Student: The target is an archaeal ribosomal-protein-alanine N-acetyltransferase.

Target sequence: MHINRVCLPENYTDYFFVDLHRRFPETFIVAEEDGQVVGYIMCRIELGFSNFGFSGLTKKGHIVSIAVLPEHQRKGIGHALITKAMEGMKLYKAKQCFLEVRVTNMQAINLYKKLGFQVTKTIRNYYADGEDAYVMSVKL

Starting binder: MPKQSSSEFTAGGGGVRLFDLPLSPDDDDLSEEDIQRMIQAVDLLEKALKKAPKSAKEQRRALKAAIKILKKAIKKARKKQ

A model of the two together, with the target as the first chain:
Amino acid sequence: MHINRVCLPENYTDYFFVDLHRRFPETFIVAEEDGQVVGYIMCRIELGFSNFGFSGLTKKGHIVSIAVLPEHQRKGIGHALITKAMEGMKLYKAKQCFLEVRVTNMQAINLYKKLGFQVTKTIRNYYADGEDAYVMSVKL
Amino acid sequence: MPKQSSSEFTAGGGGVRLFDLPLSPDDDDLSEEDIQRMIQAVDLLEKALKKAPKSAKEQRRALKAAIKILKKAIKKARKKQ
Repeated sequence: MHINRVCLPENYTDYFFVDLHRRFPETFIVAEEDGQVVGYIMCRIELGFSNFGFSGLTKKGHIVSIAVLPEHQRKGIGHALITKAMEGMKLYKAKQCFLEVRVTNMQAINLYKKLGFQVTKTIRNYYADGEDAYVMSVKL
Repeated sequence: MPKQSSSEFTAGGGGVRLFDLPLSPDDDDLSEEDIQRMIQAVDLLEKALKKAPKSAKEQRRALKAAIKILKKAIKKARKKQ
């Protein structure tokens, strides 16, 4: 057995994330068209303060990563992936869902607004090139 | 709670299907289609990791963990073939 996995915080954190995904499979989804994976969404469920103000601790779904191949965009696949992931989050009693997005990514922002997300925070200089991120959130 | 592994919707001229990724430790009956989905998902996740900002430590950790698990599952499934 590698002693590194027991003593290293990074290895311990990786095991924790793996366990979360195995417990909530409905929030890690791929989209397939004609036998090809064309997109995915990867989420987790975490406990934290509400993104909508000074509430107590609540369970939140976090869309960690979502992508649809460029040739398959604007076909409703992103919408379907997010909708299915939020259904999974509701099964596990999450009360809100959130994500981070580049403030200039208007296509993604407009998609999230159609799904009921709103900007709840701006994170300055979030991206390596200095661009800000919006935190966008929706109640479930 | 019932577990759902796939669903389908139609966009344009063809159907698009949604699948939960098979990360269960008891998935001994992975089909060749499941293996191919996992391989293609790894490619997309690796591209996402390259684009993920270094300040997004939690996102990067989750992507790395997912890639590692899927690669291990693919390798295990191919040994049984």

Tutor: All structures and binding effects here are computed, and only experiments could confirm them.

Student: The first candidate changes the binder by Q4V/R37H. Q4, in a loop, grazes target E26, while R37, in the first helix, lies against target V37 and forms a salt bridge with target E32. What happens?

Tutor: It is predicted to bind worse, with no reliable placement on the target. Histidine is shorter and mostly neutral, so losing the salt bridge is a plausible cause, though Q4V may contribute.

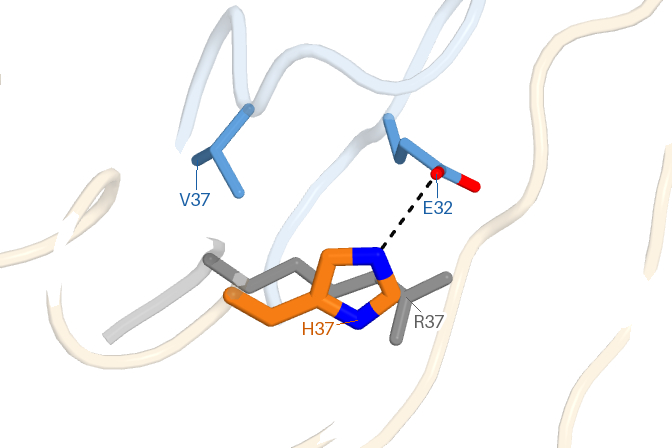
R37H near target E32 and V37, with the old side chain gray, the new one orange and target residues blue. These views use one predicted model apiece and draw its polar contacts as dashes; the text counts only contacts that most of the models share.

Student: What about R17F/R61K? R17, in the binder's second strand, pairs its backbone with target E32. R61, in the second helix, brushes target T13.

Tutor: Predicted affinity decreases, and the binding position becomes uncertain. Phenylalanine could make the same backbone bond, so the contacts leave this unexplained.

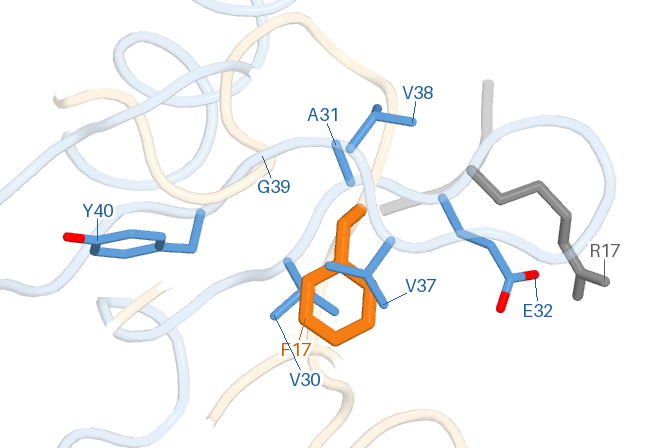
R17F overlaid on the earlier pose, near target V30 to E32 and V37 to Y40.

Student: And V16S/F19W, both in that strand? V16 rests against target E33 and I77. F19 pairs its backbone with target V30 and touches V30 and E32.

Tutor: The pair is expected to hurt, and no dependable pose emerges. Serine may give up useful nonpolar contact with target I77, but the two effects cannot be separated. The starting binder remains the reference, the design to beat.

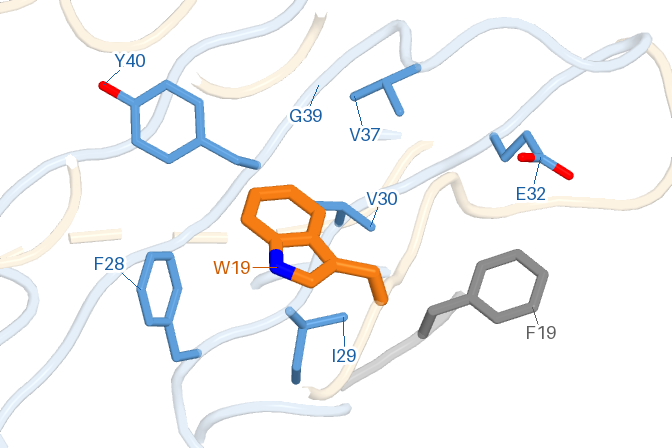
F19W overlaid on the earlier pose, with target V30, E32 and their neighbors.

Student: How does A11I/D20V fare? A11, in the first strand, only skims target K75, and D20, in the second, sits near target E26.

Tutor: It brings a large predicted gain and becomes the reference. I11 reaches target I77 and A80 on a helix, and V20 meets target P25 and E26. Binder L18 and L45 also pick up target L81 and F28, respectively, though binder S7 loses a hydrogen bond. Added nonpolar contact and relief of repulsion between two acids could both contribute.

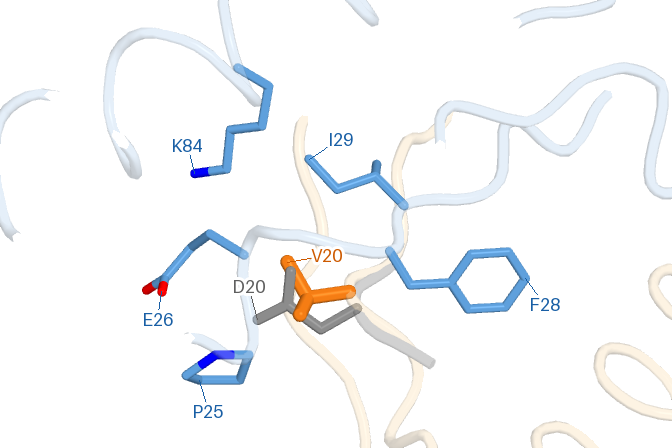
D20V with target P25, E26, F28, I29 and K84.

Student: Next is L23M/R37K. L23, in a loop, nestles among target F17, H21 and F28 and hydrogen-bonds to H21 through its backbone. R37 bridges to target E32.

Tutor: This is predicted to bind far worse. K37 keeps the salt bridge, while M23 retains contact with target H21 and F28 but loses F17 and the backbone bond. Branched leucine may fit these rings better, although lysine could also be a poor substitute for arginine.

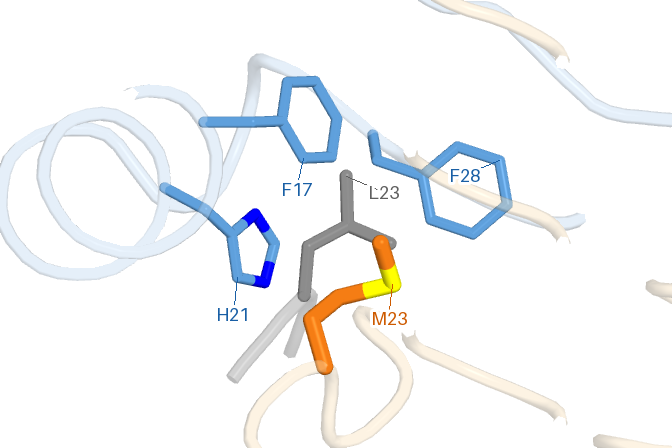
L23M beside target F17, H21 and F28.

Student: What does G15D/F19Y do? G15 is in a loop at the fringe of target E32, E33 and D34. F19 pairs with target V30 and touches E32.

Tutor: The result is a predicted loss. Y19 preserves the pairing and touches both residues. D15 makes little contact, but it brings negative charge toward three acids, which makes it the likelier culprit.

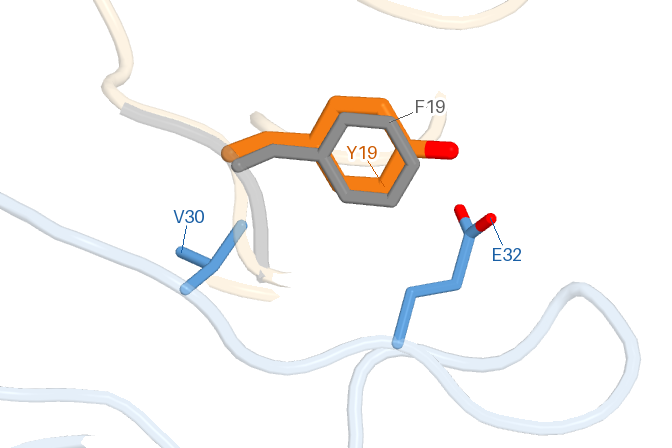
F19Y with target V30 and E32.

Student: And L44N alone? L44, in the first helix, sits against target V37, G39, Y40 and L69.

Tutor: Predicted affinity decreases sharply, and the binder has no trustworthy pose. Asparagine is close to leucine in size but polar. Burying its amide on this nonpolar patch probably costs hydrogen bonds to water without replacing them.

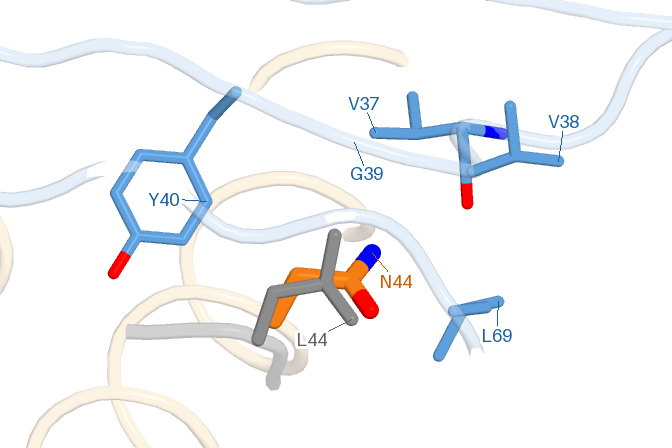
L44N overlaid on the earlier pose, with target V37, V38, G39, Y40 and L69.

Student: Q36R/A48S is in the same helix. Binder Q36 has no consistent contact, and A48 just reaches target Y40 and S65.

Tutor: These changes are predicted to stabilize the complex, and both are carried forward. R36 forms a salt bridge with target E32 and hydrogen-bonds to the backbone of target G35. S48 hydrogen-bonds to target Y40. Each supplies a suitable polar partner, so either or both may be responsible.

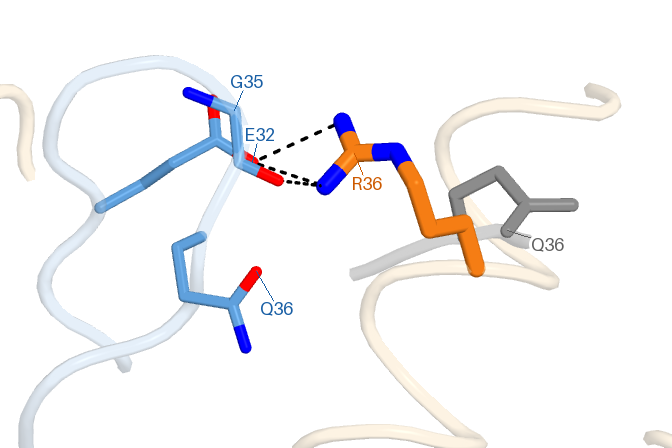
Q36R with target E32, G35 and Q36.

Student: How about L18F/S48M? L18, in the second strand, fits among target A31, A80, L81 and K84, and S48 has its new bond to target Y40.

Tutor: That candidate is predicted to bind worse. F18 adds target I29 and I77 but loses K84, while M48 trades the hydrogen bond for contact with target Y40 and A67. The lost bond or the extra bulk may outweigh the added contacts.

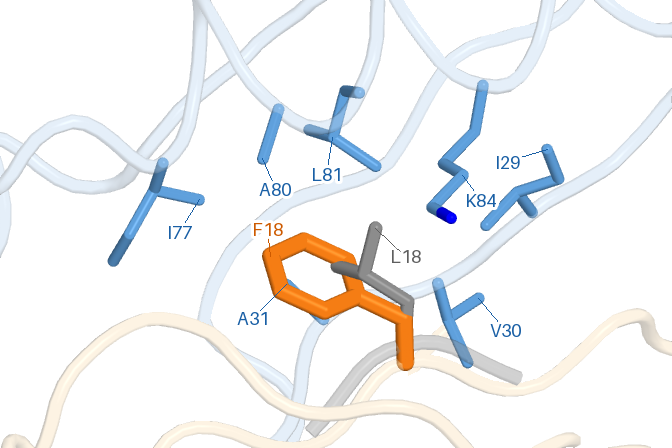
L18F among target I29 to A31, I77, A80, L81 and K84.

Student: And I11L/A62V? I11 touches target A80, while A62, in the second helix, grazes target M42 and V64.

Tutor: Predicted affinity is about the same, so the reference stays. L11 contacts target I77 and A80, and V62 contacts target F17, M42 and V64. Both positions seem to accept modest nonpolar substitutions, though opposing effects could cancel.

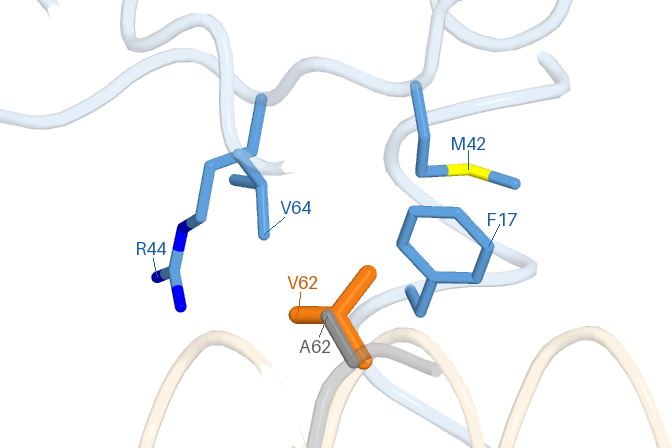
A62V near target F17, M42, R44 and V64.

Student: What of L63F? L63, also in the second helix, leans on target M42.

Tutor: It is expected to hurt. F63 keeps target M42 and adds S65, but binder V20, L23 and E58 lose contact with target P25, H21 and R44, respectively. The larger ring may nudge the binder out of its fit elsewhere.

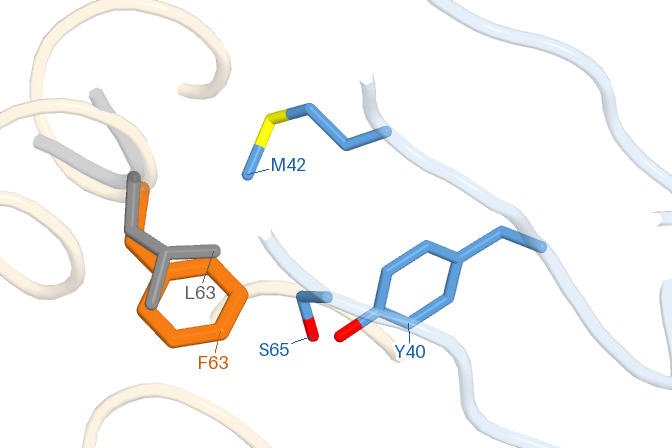
L63F with target Y40, M42 and S65.

Student: Now L21Q/L23Y. L21, just past the second strand, touches target F28 and V30 and makes backbone bonds to H21 and F28. L23 lies among target F17, H21 and F28.

Tutor: The predicted loss is large. Q21 keeps its contacts with target F28 and V30, and Y23 swaps target F17 for P25, but both lose their bonds to target H21. Binder A41 and L45 also leave target F28. A polar amide and a bulky ring probably disrupt the nonpolar cluster there.

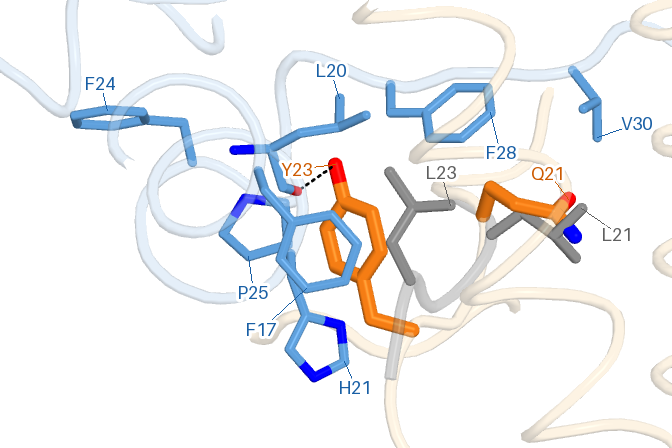
L21Q/L23Y with target F17, H21, P25, F28, V30 and nearby residues.

Student: What follows from F9L/L23E? F9, in the first strand, lies along target K84, and L23 has those same ring contacts.

Tutor: Predicted affinity decreases. The binder shifts, and neither new residue holds a lasting contact. A charged glutamate seems ill suited to the aromatic patch, though F9L may share the blame.

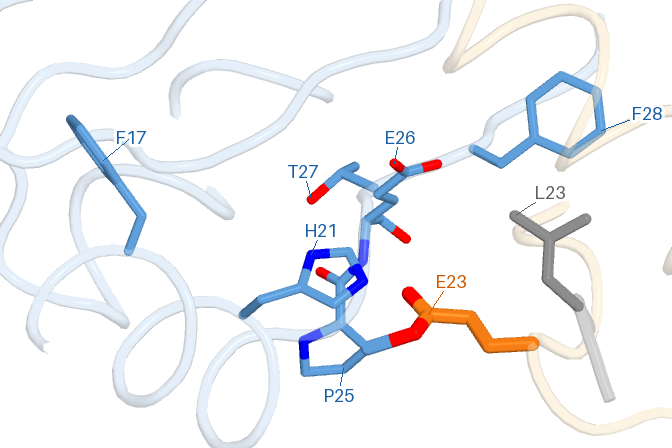
L23E near target F17, H21 and P25 to F28.

Student: And F9V/F19Y, with F9 against target K84 and F19 against target V30 and E32?

Tutor: There is little predicted change, and neither is kept. V9 only brushes target A80, while Y19 retains its contacts and adds a hydrogen bond to target E32. Tyrosine looks tolerable here, which supports suspecting G15D in the earlier pair.

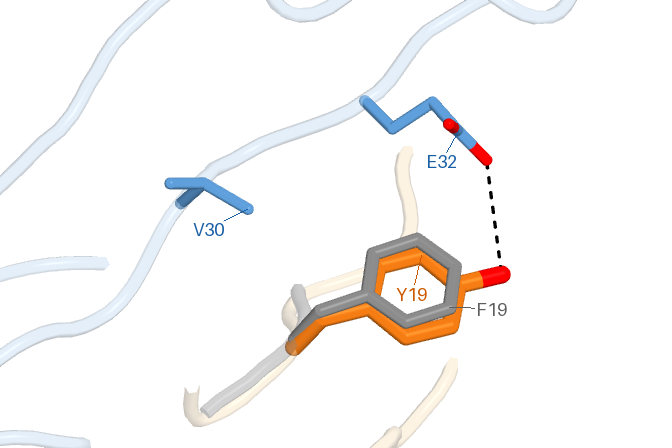
F19Y alongside target V30 and E32.

Student: What about G15S, where glycine skirts target E32, E33 and D34?

Tutor: It is predicted to bind about as well as the reference, which stays. S15 remains at the fringe. Since a small neutral side chain is accepted, any trouble with aspartate probably comes from its charge.

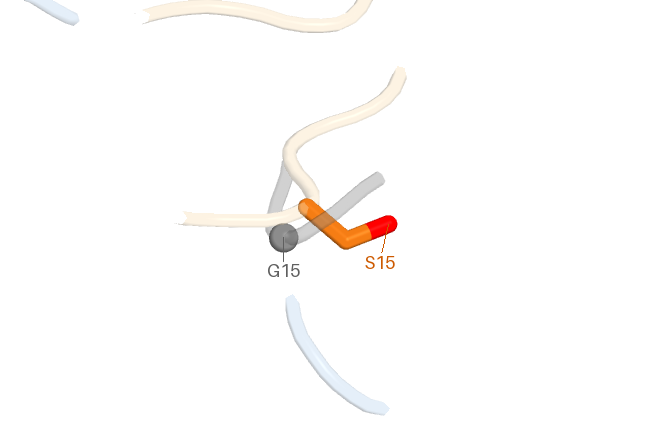
G15S, with no target residue close enough to be drawn.

Student: How does P25V/R61N compare? Binder P25, in a loop, just meets target V18, and R61 now grazes target E10.

Tutor: Predicted affinity is essentially unchanged, so neither is adopted. V25 has no regular partner, and N61 only skims target L8 and T13. Both positions appear peripheral.

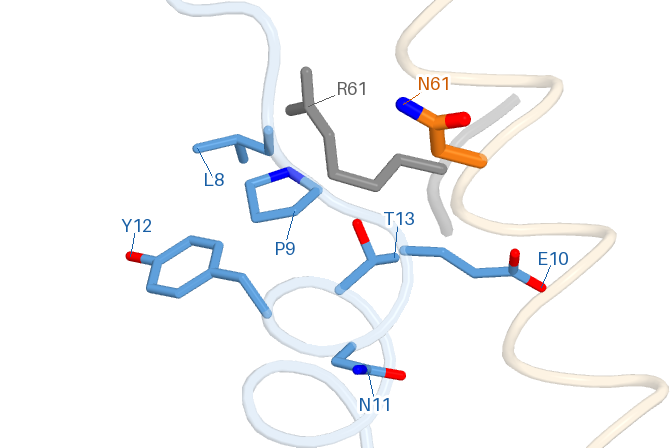
R61N near target L8 to T13.

Student: And P53D? P53, in the loop between the binder's helices, rests on target Y127.

Tutor: It is predicted to bind better and becomes the reference. D53 keeps target Y127, forms a salt bridge with target R102 and hydrogen-bonds to the backbone of target A128. These bonds plausibly outweigh repulsion from nearby target D129. Distant contacts change too, with binder S7 gaining target Y15, F16 and D19 and binder V20 leaving target P25 and E26, so the cause may not be purely local.

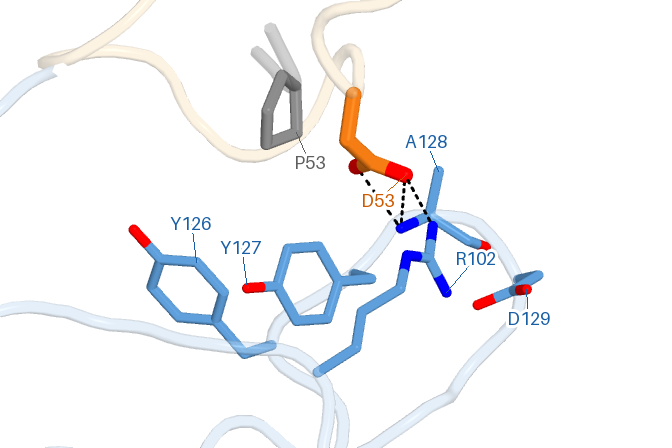
P53D with target R102 and Y126 to D129.

Student: What does V16E do, given that V16 touches target E33 and I77?

Tutor: It is predicted to destabilize the complex. E16 touches both but puts its charge beside target E33, and binder S7 loses its new contacts. Charge repulsion is a likely cause. Together with the earlier serine candidate, this suggests that the position prefers a nonpolar side chain.

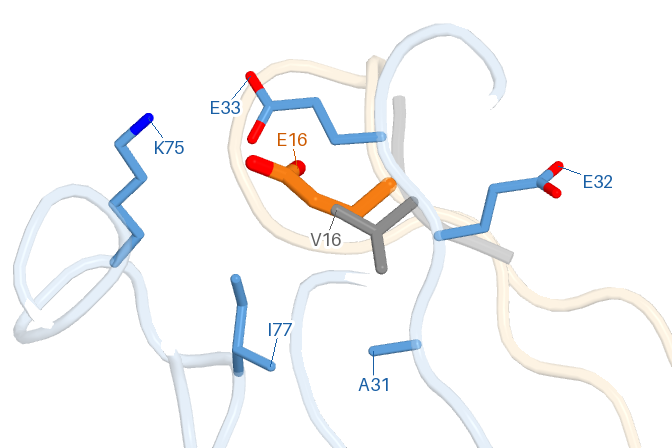
V16E with target A31 to E33, K75 and I77.

Student: And F19W/Q59K? F19 still meets target V30 and E32. Q59, in the second helix, touches target V64 and hydrogen-bonds to its backbone.

Tutor: The predicted effect is roughly neutral, and the reference stands. W19 keeps the strand pairing and adds a hydrogen bond to target E32, while K59 gives up target V64 for S65. The effects may offset each other, but tryptophan appears to fit, pointing toward V16S as the earlier problem.

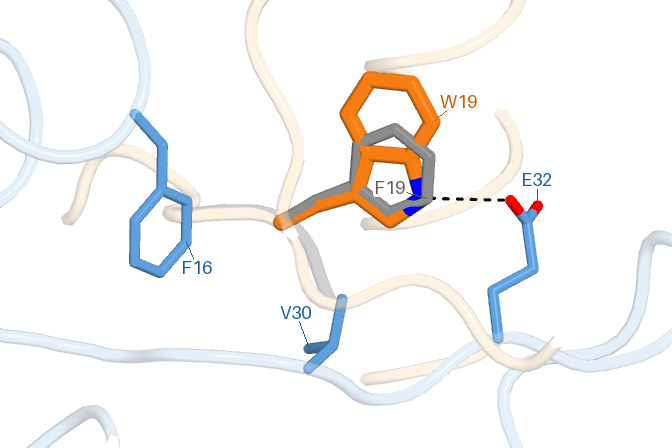
F19W with target F16, V30 and E32.

Student: Which design is best overall?

Tutor: The one carrying A11I/D20V/Q36R/A48S/P53D. It has a confidently modelled interface and is predicted to bind far better than the start.

Final binder: MPKQSSSEFTIGGGGVRLFVLPLSPDDDDLSEEDIRRMIQAVDLLEKSLKKADKSAKEQRRALKAAIKILKKAIKKARKKQ

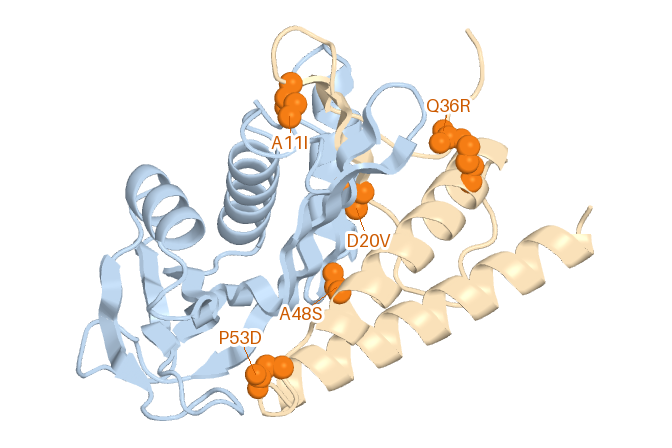
The final complex, with the target pale blue, the binder pale orange and side chains that differ from the start as orange spheres.

Student: So what does this target want from a binder?

Tutor: The predictions favor a strand that pairs with the target's backbone, using binder positions 17, 19 and 21 against target E32, V30 and F28. Around it they favor nonpolar side chains: isoleucine or leucine at 11, valine at 16 and leucine at 18 against the target helix bearing I77, A80 and L81. Valine suits binder position 20, which ends up against target F16, D19, L20 and R23, and 19 accepts any of the aromatic rings tried.

Leucine is also favored at binder positions 21 and 23 beside target F28, at 44 against target V37 to Y40 and L69, and at 63 against target M42. The preferred polar partners are arginines at binder 36 and 37 for target E32, serine at 48 for target Y40, and aspartate at 53 for target R102.

The predictions argue against acids near target E32 to D34, polar replacements for the interface leucines, and bulky rings at binder 18, 23 or 63. The evidence is most direct for binder positions 16, 44, 53 and 63, each changed alone, while the other preferences rest on paired changes and modelled contacts.